# Mutating a minibinder against a putative pterin-4-alpha-carbinolamine dehydratase

The starting design is an 87-residue minibinder that the model cannot place reliably on its target, a putative pterin-4-alpha-carbinolamine dehydratase from Rhodopseudomonas palustris. All structures and effects described here are computed predictions, untested by experiment.

Target sequence: MVERLTGRERQQALQSIAGWREVEGRDAIARSFVFTDFNEAFGFMTRVALVAEKADHHPEWRNVYKTVEVVLTTHDAGGVTRRDIDLAAAMNAIAGQFGVA

Starting binder: MEVLSDAIVVEADGRRYAMFARRNDGRLVLRVEELDPDDDDYGEIVARLRLTELAPGRYEPRVASAKGEPSEELLREAVRAAEEALR

In silico complex, binder last:
Amino acid sequence: MVERLTGRERQQALQSIAGWREVEGRDAIARSFVFTDFNEAFGFMTRVALVAEKADHHPEWRNVYKTVEVVLTTHDAGGVTRRDIDLAAAMNAIAGQFGVA
Amino acid sequence: MEVLSDAIVVEADGRRYAMFARRNDGRLVLRVEELDPDDDDYGEIVARLRLTELAPGRYEPRVASAKGEPSEELLREAVRAAEEALR
Repeated sequence: MVERLTGRERQQALQSIAGWREVEGRDAIARSFVFTDFNEAFGFMTRVALVAEKADHHPEWRNVYKTVEVVLTTHDAGGVTRRDIDLAAAMNAIAGQFGVA
Repeated sequence: MEVLSDAIVVEADGRRYAMFARRNDGRLVLRVEELDPDDDDYGEIVARLRLTELAPGRYEPRVASAKGEPSEELLREAVRAAEEALR
């Protein structure tokens, strides 16, 4: 059973994922990724999909042209868990392969 | 987001809280958790406060989200402690 992050553990986890922000009104984290074109945005989503499926943890996200907006939370836990942090870090790493920091 | 502090402990309304400061989307935010050392519980997030800098080191709080309405005492103590800790 994966539990919601709180306290110092949450503070440390959030520090590890540059570019993400906490969503107001909801225990979730979010980031917008902007790529050079649609091909890169779709390629990003495709690579993330492989990671998400292996982890059995999937983002709430949408793509418009070269932008991918992502929200991560763990519904079963009622908020952000280590699973969300791990996926966020993977997304940052994949985005970095396209030159998006 | 940029993490700005370890736990900042405040008391209000006869209860203890731990606050965690961070810069979230360019804004200074405090995540406020009820500090309850029950072995079976982690901290309950009771509010998120956005701090607006009025002058260097002086802040005004705005409730960004909360479970219920934070008391005036909690808001006042949160700002006081944040101003001290983030100097």

Each candidate mutates the working design, the best binder so far, and is compared with it.

## p.Met1Tyr + p.Asp25Glu

The binder's loop residues Met1 and Asp25, without assignable partners, become tyrosine and glutamate. The candidate ranks lower and is dropped. Its placement remains uncertain, so contacts offer no explanation.

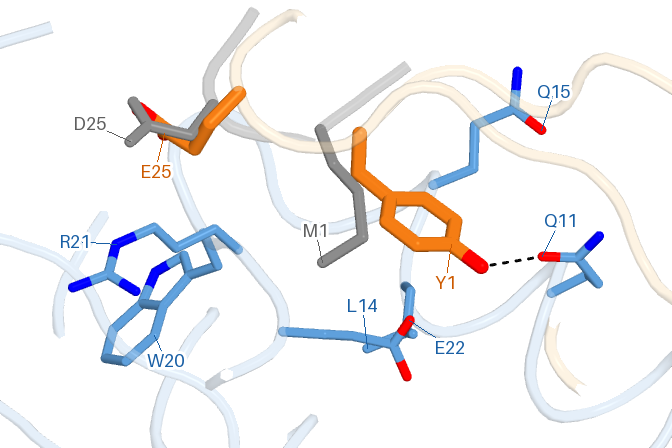
p.Met1Tyr + p.Asp25Glu near target Gln11, Trp20 and Arg21, with old side chains gray, new ones orange and target residues blue. In every panel, a dashed line is a polar contact in that particular model; some don't hold up in repeat predictions, and the text doesn't count them.

## p.Arg22Phe + p.Arg48Tyr + p.Arg50His

Three arginines on binder strands 2 and 4, also without known partners, become aromatic residues. Predicted binding is greatly improved, and this becomes the working design.

Binder Phe22 rests on target Glu22; the tyrosine hydrogen-bonds to that glutamate and lies against target Glu24, which hydrogen-bonds to the histidine. Rings may offer this loop a firmer surface than clustered, flexible arginines, although no mutation can be credited separately.

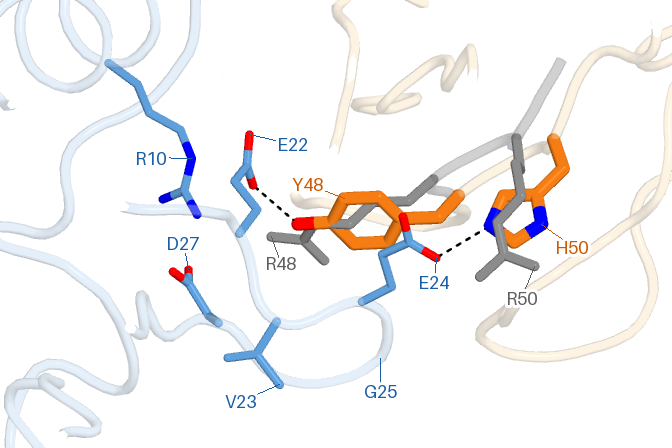
p.Arg48Tyr + p.Arg50His beside target Glu22 and Glu24.

## p.Phe20Tyr + p.Arg31Leu

Tyrosine replaces binder Phe20, which covers target Gly7, Arg8 and Gln11 from strand 2. Leucine replaces binder Arg31, which reaches from strand 3 to hydrogen-bond with target Gln11 and form a salt bridge with target Glu22. By the model, binding is far less likely, and both are discarded. No reliable placement survives, plausibly because leucine can make neither polar interaction.

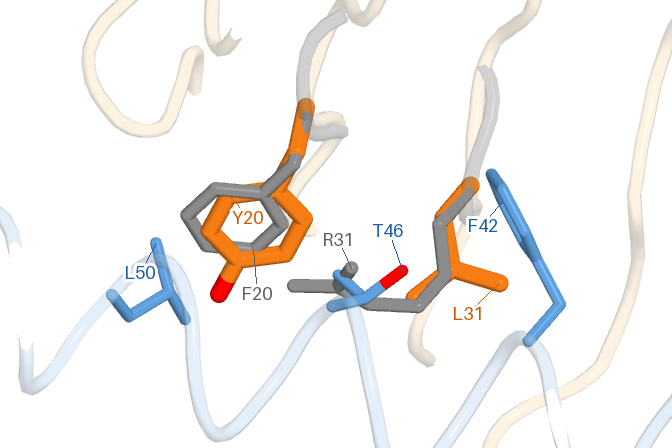
p.Phe20Tyr + p.Arg31Leu, with the old binder superimposed on the new pose, near target Phe42, Thr46 and Leu50.

## p.Asp40Pro

Proline replaces binder Asp40, a loop residue with no lasting target contact. Predicted binding is essentially unchanged, so aspartate stays. Proline also lacks a steady partner, which probably explains the tolerance.

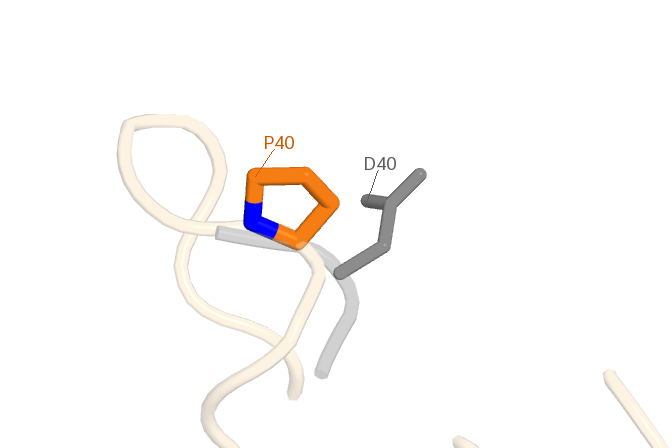
p.Asp40Pro, with no target residue close enough to draw.

## p.Phe20Asn + p.Gly43Trp + p.Tyr48Lys

The binder's Phe20 and Tyr48 rings, lying against the target's first helix and glutamate-bearing loop respectively, give way to asparagine and lysine. Its Gly43, grazing target Arg4 and Thr6, becomes tryptophan. The candidate ranks far lower and is set aside. Its position becomes uncertain, perhaps through lost aromatic packing or added loop bulk.

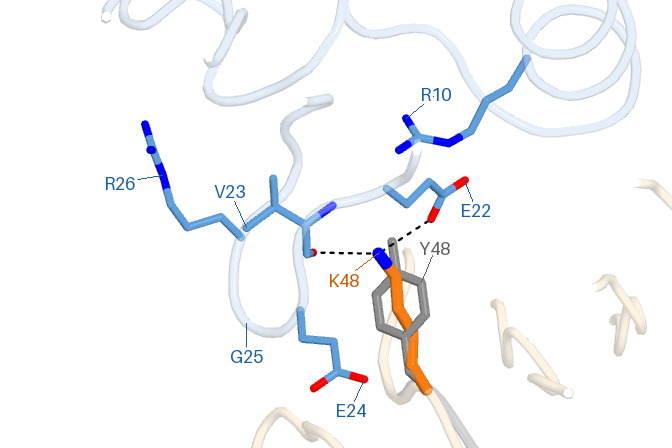
p.Tyr48Lys near target Arg10, Glu22 and Glu24.

## p.Arg31Val + p.Ala64Asp

Binder Arg31, partner of target Gln11 and Glu22, becomes valine, while binder Ala64, skimming target Glu24 from strand 5, becomes aspartate. The pair is expected to hurt severely and is not kept. The model finds no dependable arrangement; valine forfeits the polar bonds, and aspartate may repel target Glu24.

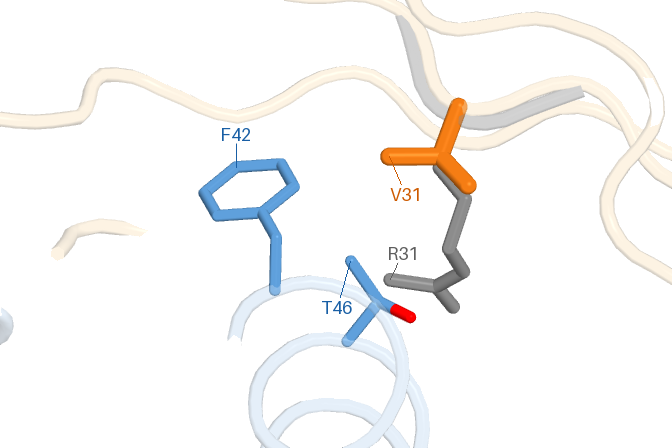
p.Arg31Val, with the old binder overlaid on the new pose, near target Phe42 and Thr46.

## p.Phe20Tyr + p.Glu44Asp + p.Tyr48Arg

Binder Phe20 gains a hydroxyl beside the target helix, binder Glu44, paired with target Arg4, shortens to aspartate, and arginine replaces binder Tyr48 over target Glu22 and Glu24. Predicted binding is reduced, leaving the working design in place.

The first two positions keep their contacts. The arginine pairs with target Glu22 but loses the ring's packing and approaches the like-charged target Arg10, making it the likeliest cause.

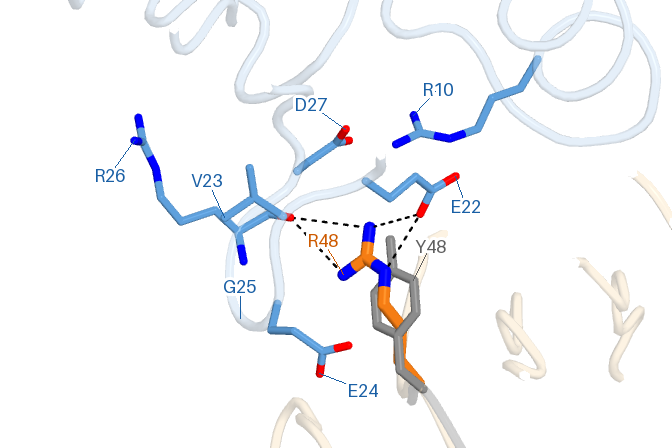
p.Tyr48Arg among target Arg10, Glu22, Glu24 and Arg26.

## p.Gly43Asn + p.His50Met

Asparagine replaces binder Gly43 at the fringe of target Arg4 and Thr6, and methionine replaces binder His50, hydrogen-bonded to target Glu24. Together they are predicted to destabilize the complex greatly, and neither is retained.

Position 43 gains a backbone hydrogen bond to target Thr6, but methionine scarcely reaches target Glu24, which also loses packing from binder Tyr48. Removing either a polar partner or glycine's flexibility could be responsible.

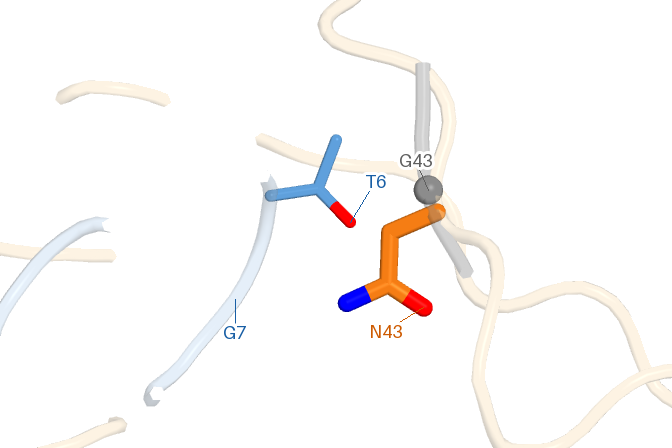
p.Gly43Asn beside target Thr6 and Gly7.

## p.Asp6Gln + p.Phe22Lys

Binder Asp6, a loop residue salt-bridged to target Arg8, becomes glutamine, and binder Phe22, against target Glu22, becomes lysine. The candidate ranks much lower and is abandoned.

Lysine forms a salt bridge with target Glu22, but glutamine holds no partner, and binder Met1 loses its backbone hydrogen bond to target Trp20. The new charge pair apparently cannot repay these losses.

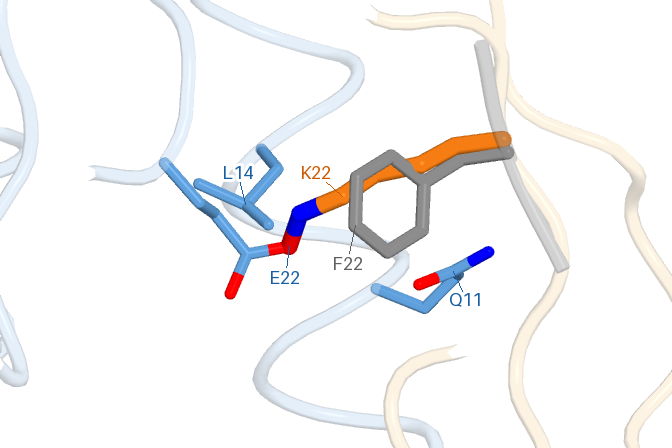
p.Phe22Lys with target Gln11, Leu14 and Glu22.

## p.Phe20Tyr + p.His50Arg

Tyrosine replaces binder Phe20 against the target helix, while binder His50, bonded to target Glu24, reverts to arginine. Predicted binding is improved, and both are carried forward.

Tyrosine keeps the same neighbors, arginine forms a salt bridge with target Glu24, and binder Ala64 settles against that glutamate. The gain may reflect adjustments around this loop, but cannot be assigned to either mutation.

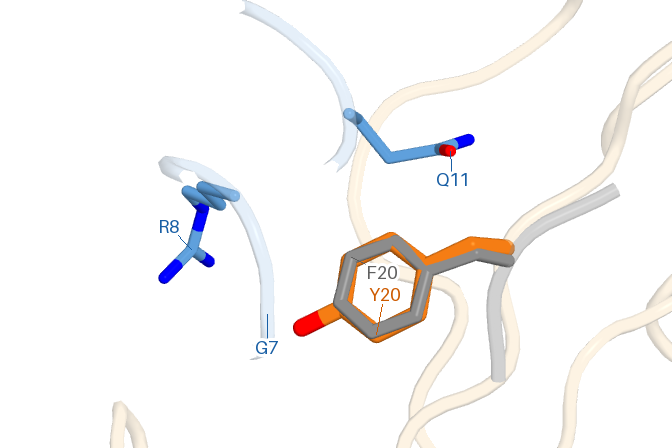
p.Phe20Tyr against target Gly7, Arg8 and Gln11.

## p.Leu28Pro + p.Glu44Asp

Binder Leu28, on strand 3 without a steady target partner, becomes proline, and binder Glu44, paired with target Arg4, becomes aspartate. The combination is expected to help and enters the working design.

Proline remains uninvolved and aspartate preserves the salt bridge, while binder Met1 shifts its backbone hydrogen bond from target Trp20 to target Leu14. Contacts at the mutated positions do not explain the gain.

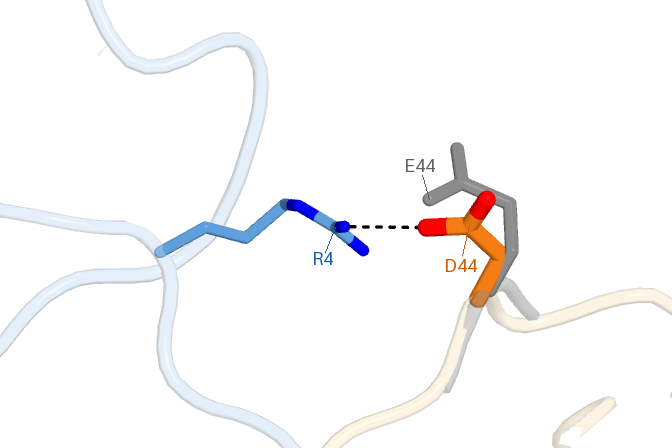
p.Glu44Asp beside target Arg4.

## p.Tyr42Asp

Aspartate replaces binder Tyr42, a loop residue brushing target Arg4 and Thr6. The candidate ranks about level, so tyrosine remains. Aspartate only grazes target Thr6, suggesting that neither side chain contributes much here.

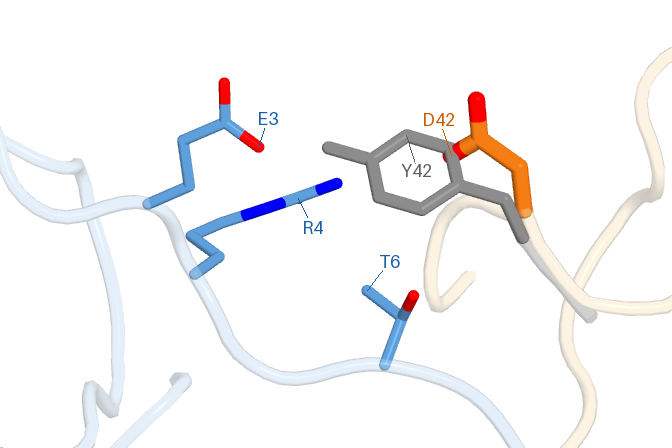
p.Tyr42Asp near target Glu3, Arg4 and Thr6.

## p.Tyr20Phe

Binder Tyr20, covering target Gly7, Arg8 and Gln11, loses its hydroxyl. Predicted binding is slightly improved, and phenylalanine is adopted. It covers the same residues, suggesting that the ring does the work. Elsewhere, binder Tyr42 gains a hydrogen bond to target Arg8 as binder Asp41 loses its salt bridge there.

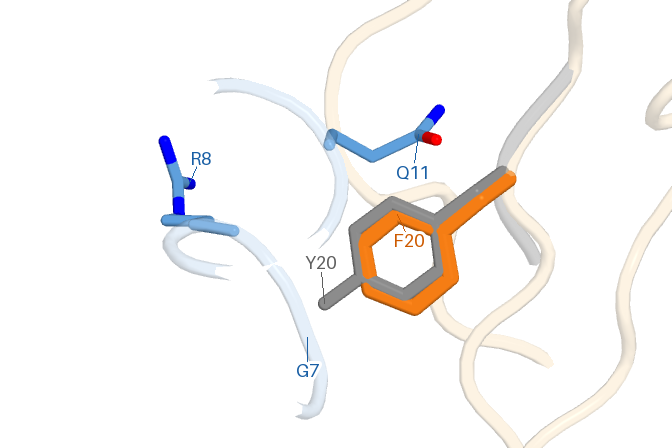
p.Tyr20Phe against target Gly7, Arg8 and Gln11.

## p.Asp6Ala + p.Asn24Glu + p.Arg31Val

Binder Asp6 and Arg31, paired respectively with target Arg8 and Glu22, become alanine and valine. Glutamate replaces binder Asn24, which hydrogen-bonds from strand 2 to target Glu24 and the backbone of target Glu22. The model makes binding far less likely, and the candidate is dropped. It has no reliable placement, plausibly because two salt bridges disappear while an acid is added beside acids.

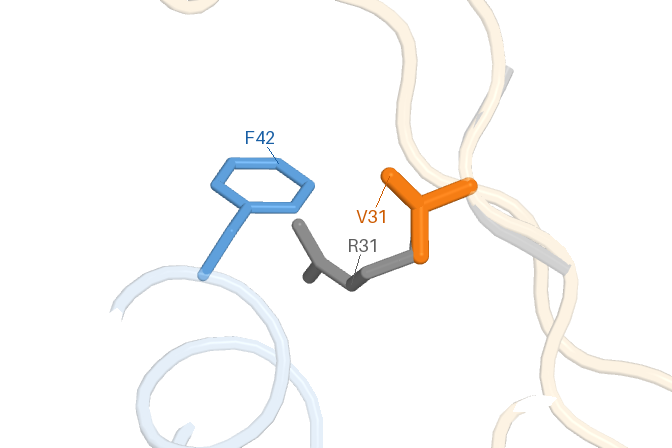
p.Arg31Val, with the old binder superimposed on the new pose, near target Phe42.

## p.Asn24Asp + p.Asp44Asn + p.Ile45Val

Binder Asn24, bonded to the target's glutamate loop, becomes acidic, while binder Asp44, paired with target Arg4, becomes neutral. Binder Ile45, just reaching target Arg10 and Asp27, shrinks to valine. These mutations are predicted to destabilize the complex severely and are rejected. The binder's placement becomes uncertain, possibly through repulsion at the loop and the lost salt bridge.

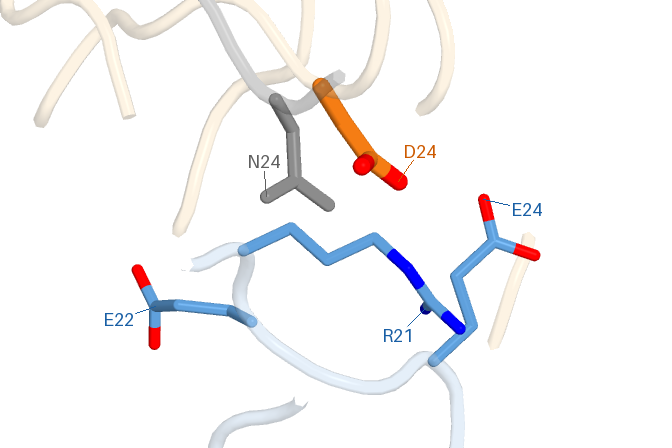
p.Asn24Asp near target Arg21, Glu22 and Glu24.

## p.Arg50His

Histidine replaces binder Arg50, salt-bridged to target Glu24. Predicted binding is about the same, and arginine stays. Histidine hydrogen-bonds to that glutamate and lies against it, so a polar partner seems sufficient without a full charge.

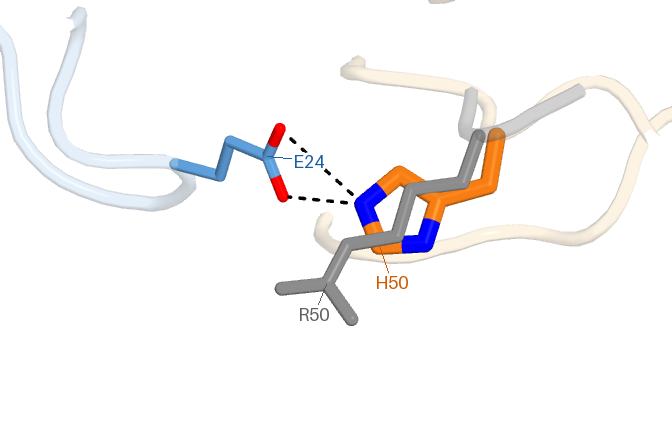
p.Arg50His beside target Glu24.

## The final design

The best design overall comes from the p.Tyr20Phe candidate and ranks far above the start. Its net mutations are p.Arg22Phe + p.Leu28Pro + p.Glu44Asp + p.Arg48Tyr.

Final binder: MEVLSDAIVVEADGRRYAMFAFRNDGRPVLRVEELDPDDDDYGDIVAYLRLTELAPGRYEPRVASAKGEPSEELLREAVRAAEEALR

The model places it confidently against the target's first helix and neighboring loops. Since position 50 ends as the original arginine, the rings at binder positions 22 and 48 probably account for that defined placement.

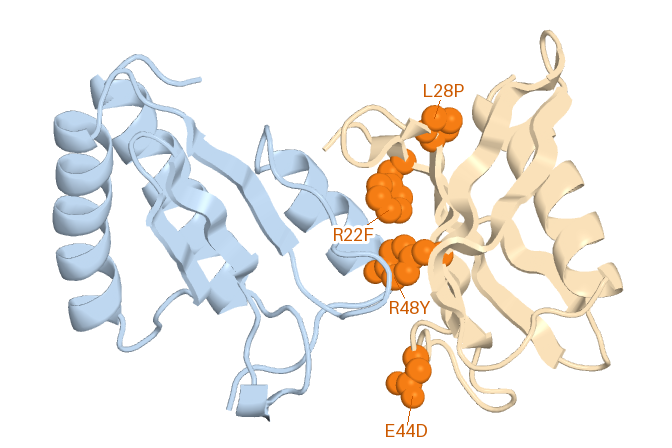
The final complex, with the target pale blue, the binder pale orange and side chains differing from the start as orange spheres.

## What the target wants from a binder

The predictions favor aromatic packing surrounded by matched polar groups. Binder position 20 suits a ring over target Gly7, Arg8 and Gln11, with phenylalanine slightly ahead of tyrosine when compared alone. Target Glu22 and Glu24 are best served by binder Phe22 and Tyr48, a neutral amide at binder position 24, and arginine or histidine at 50. Binder Arg31 links target Gln11 to Glu22, acids at binder positions 6 and 44 meet target Arg8 and Arg4, and binder Met1 adds backbone hydrogen bonds to target Leu14 and Ile17.

Binder loop positions 40 and 42 tolerate the substitutions tried. The predictions disfavor aliphatic residues at binder position 31, acids at 24 or 64, neutral residues at 6 or 44, and flexible cations replacing the rings at 22 and 48, although each warning rests on combined mutations.